Q: The target is a DUF4326 domain-containing protein from Caudoviricetes, and the binder is a 63-residue minibinder.

Target: MLPFAPKTRVVSMRNGNKDYDVRIDRETKWGNKFYMTHESVAERDRVCDEHEIDLWLKIYDGEIRIGHLLELYGKRLGCWCSPKRCHGDALARAAEWAYNANCKWERIKATYRKRRRAAAKANRQKDGKKVSRKKPITKSR

Starting binder: FDDEMAEMIKRKVQKASLEQQKTALKRFKDFDAKRKKKGLDADKTDKLVDTLQKVVDKEIAKQ

Modelled complex:
Amino acid sequence: MLPFAPKTRVVSMRNGNKDYDVRIDRETKWGNKFYMTHESVAERDRVCDEHEIDLWLKIYDGEIRIGHLLELYGKRLGCWCSPKRCHGDALARAAEWAYNANCKWERIKATYRKRRRAAAKANRQKDGKKVSRKKPITKSR
Amino acid sequence: FDDEMAEMIKRKVQKASLEQQKTALKRFKDFDAKRKKKGLDADKTDKLVDTLQKVVDKEIAKQ
Repeated sequence: MLPFAPKTRVVSMRNGNKDYDVRIDRETKWGNKFYMTHESVAERDRVCDEHEIDLWLKIYDGEIRIGHLLELYGKRLGCWCSPKRCHGDALARAAEWAYNANCKWERIKATYRKRRRAAAKANRQKDGKKVSRKKPITKSR
Repeated sequence: FDDEMAEMIKRKVQKASLEQQKTALKRFKDFDAKRKKKGLDADKTDKLVDTLQKVVDKEIAKQ
């Protein structure tokens, strides 16, 4: 449980509601391209599930990157379908996943940085000239 | 793409109806075939397709 992290969630744009951060309707790149053949709970579930599968395929192929999903993280996602189920729930799950993946990526970069420091240390056996330290130098102009 | 993403996909498909499971399997198979046709690495896709095939087979066996 993260007491400070805002939960990524879907909110309705109906009734003139402007209390959303990012639109995910069909006028945006986040829209659900799968259409119901008729109005029903089963059809709504089908198109939302198909959208989620398509979303994960796009993430896998790199068409949608973690950085794009982080733009949704912690945001209110405006949709016309809420409170009925909509594809926004899958987008919220993907944004939460992207946050965790970003943390994992930061650990990988830290490990790579340690490896580069080890290489630099081996190189420093030769000479320690690359000492760059802030000296207490005051500029008065 | 990591193991966490693959596990989330598996869990989502497991909860779906058999018809939806078959649709998911087809989508990933088509994606896998497309990558192989382009000469791209498809090892991760192959693994996921195998996993989803097992999910579908298990659901059919319940019938």

How does this design sit on its target?

A: Its three helices meet a largely helical surface. The binder's Met5, Met8 and Ile9 gather around target Trp56, while its Phe28 and Phe31 cover target Leu57 and its Thr45 hydrogen-bonds to target Tyr60. Binder Lys12 and Arg27 pair with acidic residues nearby. Every structure and binding outcome here is computed, and none is measured.

Q: With that design as the reference, what does changing binder lysine 44 to proline do?

A: Predicted affinity is about the same, so the reference stays. Lys44, in helix 3, only grazes target Tyr60. Proline tends to disrupt helices, but this mutant cannot be placed reliably, leaving its contacts unknown.

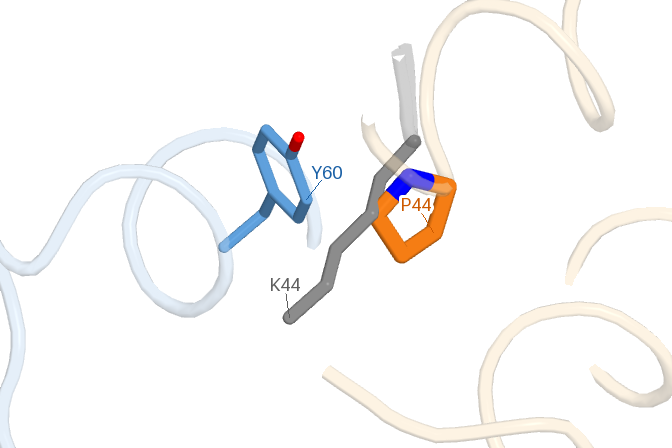
Lysine 44 to proline near target Tyr60, with the old side chain gray, the new one orange and target residues blue. The close-ups each come from a single predicted structure, whose polar contacts are dashed; some don't hold up in repeat predictions, and the text doesn't count them.

Q: What about arginine 27 to tyrosine with phenylalanine 28 to alanine?

A: The calculation has no clear preference, and neither is kept. In helix 2, Tyr27 gives up a salt bridge to target Asp54 and lies against target Phe34 and Leu57, while Ala28 hardly reaches Leu57. New contacts elsewhere, including binder Leu48 against that leucine, may offset the losses.

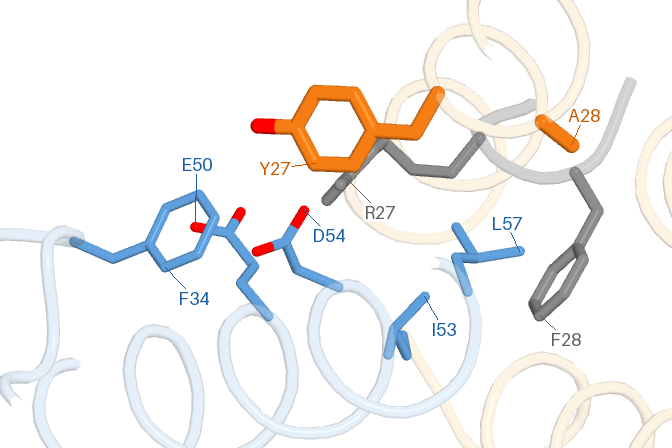
Arginine 27 to tyrosine and phenylalanine 28 to alanine, with target Phe34, Asp54 and Leu57.

Q: And arginine 35 to lysine?

A: This mutant is level with the reference, which stands. Neither side chain holds a lasting target contact from this spot in helix 2, and the charge is conserved.

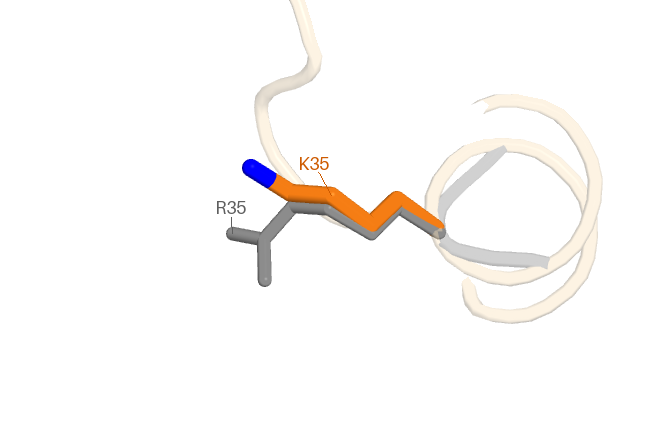
Arginine 35 to lysine, with the old binder overlaid on the new pose and no target residue close enough to draw.

Q: How does methionine 5 to glutamate fare alongside glutamine 20 to aspartate?

A: The pair is disfavored by the calculation and dropped. Met5 in helix 1 nestles among target Trp56, Ile59 and Trp97, and Gln20 in helix 2 touches target Asp49. The mutant has no dependable pose. Burying a charge or putting acid beside acid could each be costly, but their effects cannot be separated.

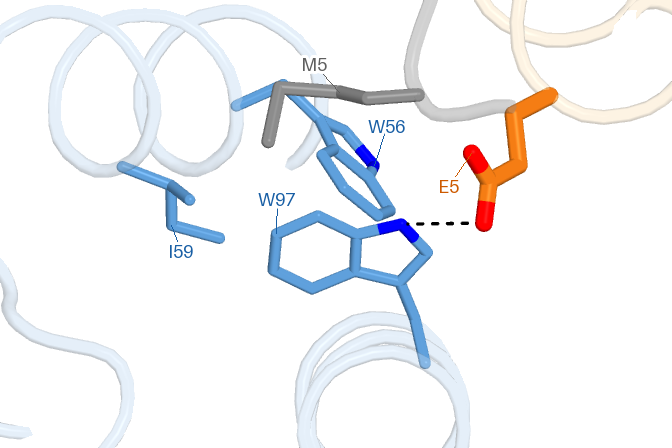
Methionine 5 to glutamate, with target Trp56, Ile59 and Trp97.

Q: What comes of alanine 16 to valine with threonine 23 to lysine?

A: Predicted affinity is higher, and this becomes the reference. Neither original residue makes a steady target contact. Now Val16, in a loop, rests against target Asp49, and Lys23 in helix 2 forms a salt bridge with target Glu50. Extra packing, complementary charge or both may be responsible.

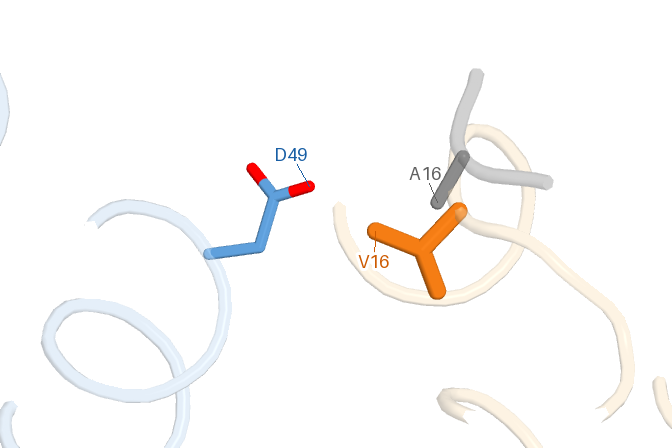
Alanine 16 to valine, with target Asp49.

Q: What happens on changing threonine 45 to tryptophan?

A: Little changes in predicted affinity, so Thr45 stays. In helix 3, tryptophan trades hydrogen bonds to target Tyr60 for packing against it, perhaps an even exchange.

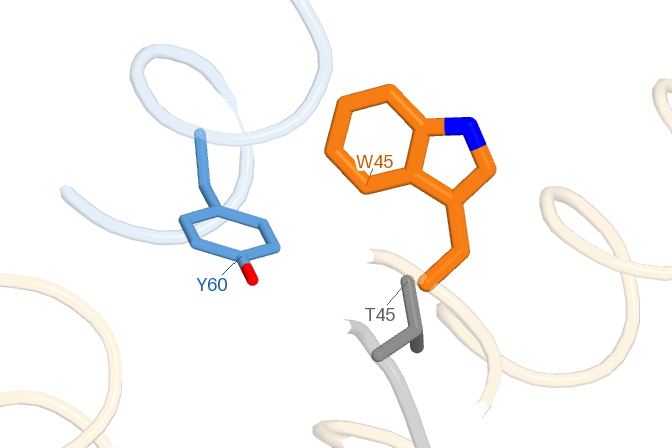
Threonine 45 to tryptophan, with target Tyr60.

Q: And methionine 8 to phenylalanine with lysine 44 to tryptophan?

A: Predicted affinity is lower, and both are set aside. Met8 lies against target Trp56 and Trp97, and Lys44 brushes target Tyr60. Rigid rings may fit poorly where flexible chains sit, but the mutant's placement is uncertain and neither replacement can be singled out.

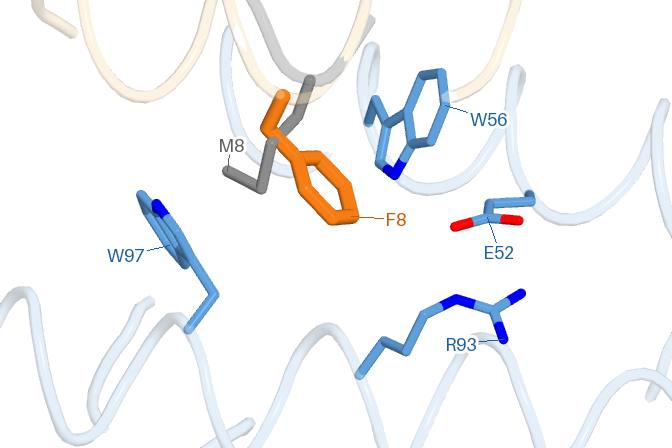
Methionine 8 to phenylalanine, with target Glu52, Trp56, Arg93 and Trp97.

Q: How about phenylalanine 1 to asparagine?

A: The calculation favors it, making it the new reference. At the binder's tip, Phe1 only skims target Tyr60, and Asn1 has no stable partner. Binder Ile9 gains packing against target Leu57 and Tyr60 while some other contacts lapse, so any benefit seems indirect.

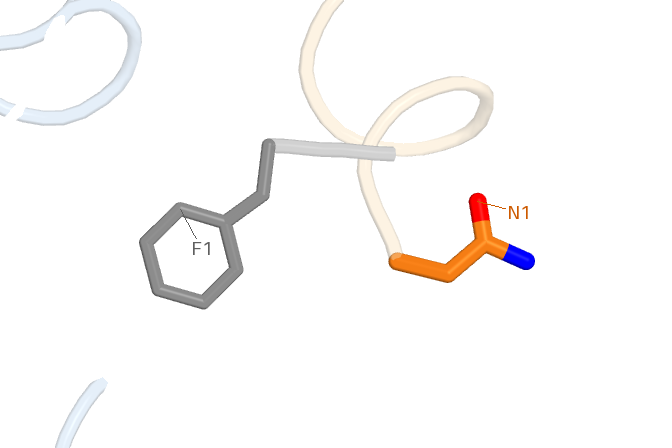
Phenylalanine 1 to asparagine, with the old binder overlaid on the new pose and no target residue close enough to draw.

Q: What does methionine 5 to tryptophan give?

A: Much lower predicted affinity, so Met5 remains. Trp5 touches target Ile59, Tyr60 and Trp97, as methionine does, and adds Trp56. However, binder Ile9 loses target Leu57 and Tyr60. The bulky ring may keep the rest of helix 1 from settling closely.

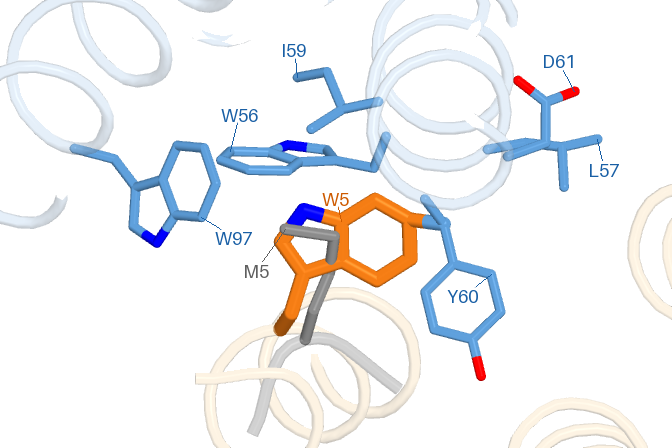
Methionine 5 to tryptophan, with target Trp56, Ile59, Tyr60 and Trp97.

Q: And phenylalanine 31 to arginine?

A: This replacement is strongly favored by the calculation and joins the reference. Phe31 in helix 2 leans on target Asp61, whereas Arg31 forms salt bridges with target Asp54, Asp61 and Glu63. A long, positive side chain probably suits this acidic cluster far better than a nonpolar ring.

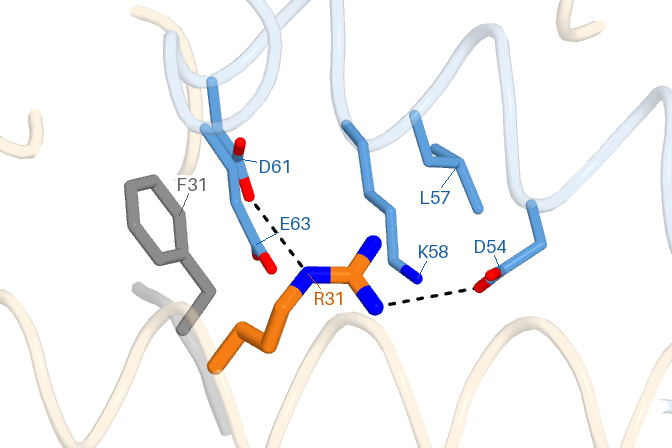
Phenylalanine 31 to arginine, with target Asp54, Asp61 and Glu63.

Q: Where does leucine 48 to serine fall?

A: Far below the reference in predicted affinity, so it is discarded. Both residues reach target Tyr60 from helix 3, but small, polar serine likely covers the ring poorly and may loosen the helical bundle. Binder Lys44 also loses its backbone hydrogen bond to that tyrosine.

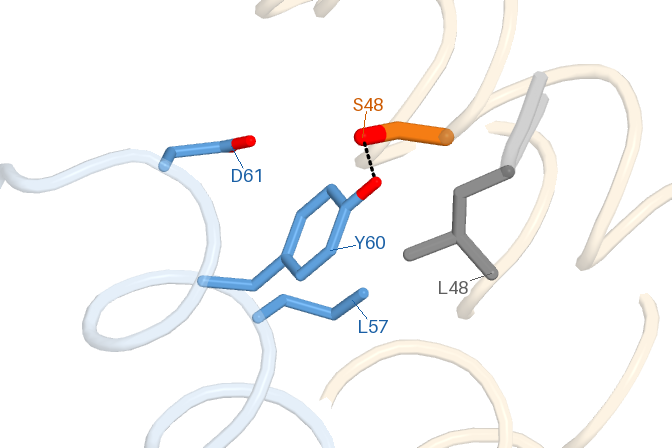
Leucine 48 to serine, with target Leu57, Tyr60 and Asp61.

Q: What about valine 16 to glycine with glutamate 59 to asparagine?

A: The calculation disfavors this mutant, and the reference holds. Gly16 loses valine's packing against target Asp49 and Ile53, and binder Gln20 lets go of target Arg46. Binder position 59, in helix 3, has no steady target contact either way. The loop replacement is the likelier cause, though it is not tested alone.

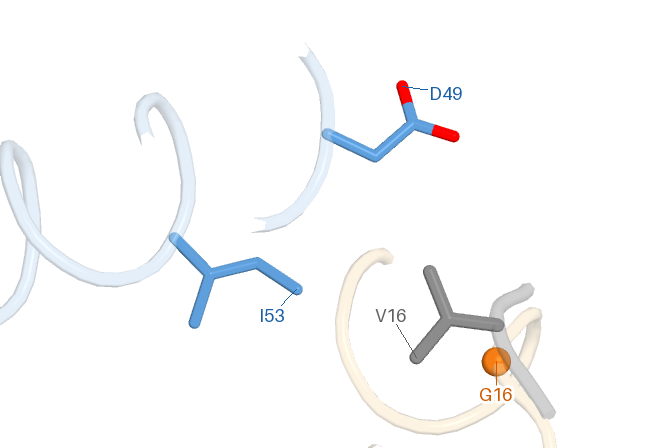
Valine 16 to glycine, with target Asp49 and Ile53.

Q: How do alanine 24 to phenylalanine and phenylalanine 28 to tyrosine do together?

A: They lower predicted affinity and are not kept. Ala24 only grazes the target, while Phe24 presses against its Glu50, Ile53 and Asp54. Tyr28 keeps target Leu57 but loses Asp61. A large ring among acids may be a poor match, though either replacement could be responsible.

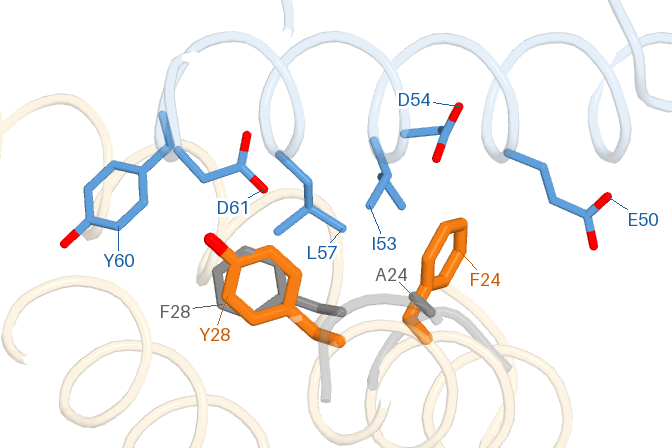
Alanine 24 to phenylalanine and phenylalanine 28 to tyrosine, with target Glu50, Ile53, Asp54, Leu57 and Asp61.

Q: And arginine 27 to glutamine?

A: The calculation rates the two about equally, so Arg27 stays. Its packing against target Phe34 and salt bridge to target Asp54 fade to light touches with glutamine. A salt bridge gained between binder Lys23 and target Glu50 may compensate.

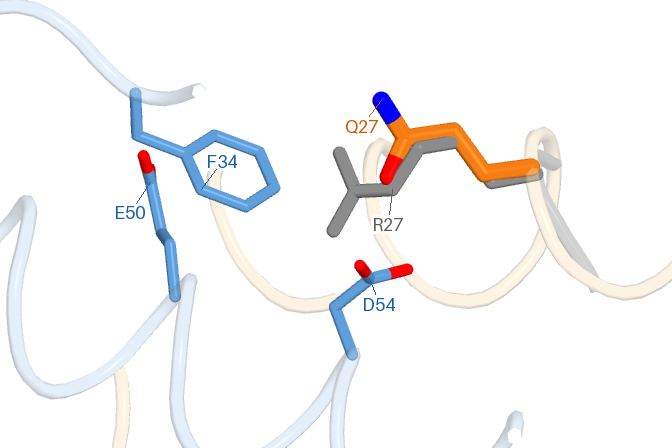
Arginine 27 to glutamine, with target Phe34, Glu50 and Asp54.

Q: What follows from lysine 23 to arginine?

A: Predicted affinity is essentially unchanged, and Lys23 is retained. In the current reference it scarcely reaches target Glu50. Arg23 makes that salt bridge but also approaches target Arg46, so attraction and repulsion may cancel.

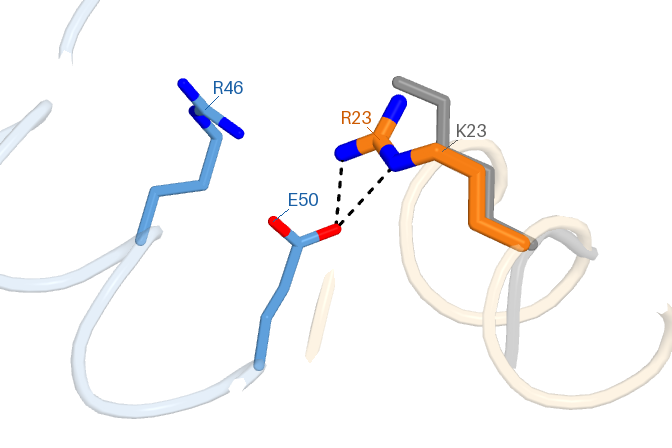
Lysine 23 to arginine, with target Arg46 and Glu50.

Q: What about aspartate 2 to asparagine?

A: It is neither favored nor disfavored, leaving the reference in place. Both residues just brush target Tyr60 from the start of helix 1, where the charge appears to matter little.

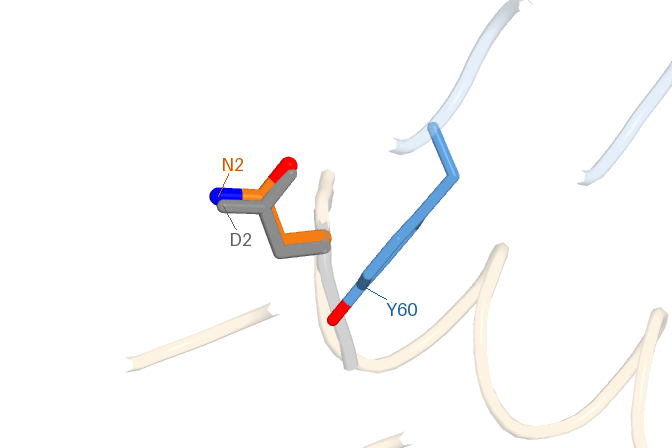
Aspartate 2 to asparagine, with target Tyr60.

Q: Which design comes out best overall?

A: The one combining phenylalanine 1 to asparagine, alanine 16 to valine, threonine 23 to lysine and phenylalanine 31 to arginine. Its predicted affinity is far higher than the starting design's, and its interface is modelled with confidence.

Final binder: NDDEMAEMIKRKVQKVSLEQQKKALKRFKDRDAKRKKKGLDADKTDKLVDTLQKVVDKEIAKQ

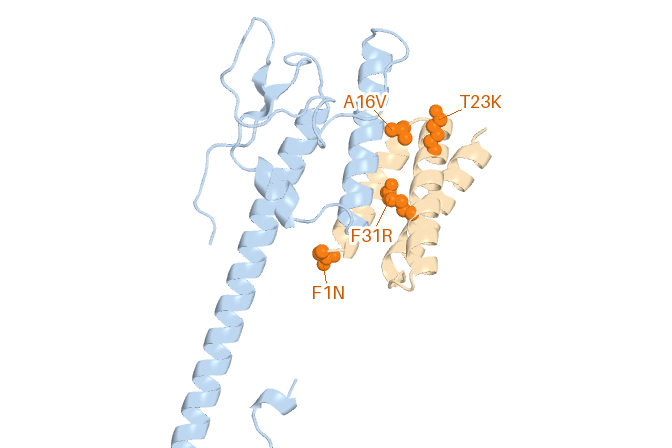
The whole final complex, with the target pale blue, the binder pale orange and side chains that differ from the start as orange spheres.

Q: What does this target want from a binder?

A: The predictions favor a snug nonpolar center with positive charge at its acidic edge. Binder Met5, Met8, Ile9 and Leu48 cover the patch around target Trp56 and Tyr60, with methionine much preferred to tryptophan at position 5 and leucine to serine at 48. The clearest gain is arginine at binder position 31, facing target Asp54, Asp61 and Glu63. The binder's Val16 and Lys23 are favored as a pair, and polar Asn1 is preferred to phenylalanine. Its positions 2, 27, 35 and 45 tolerate the replacements tried.

The paired mutants suggest, less firmly, what else to avoid in the binder: acids at positions 5 and 20, glycine at 16, and added aromatic bulk at 8, 24 or 44. Matching each side chain's size and charge to the surface it faces appears to count for more than simply adding contacts.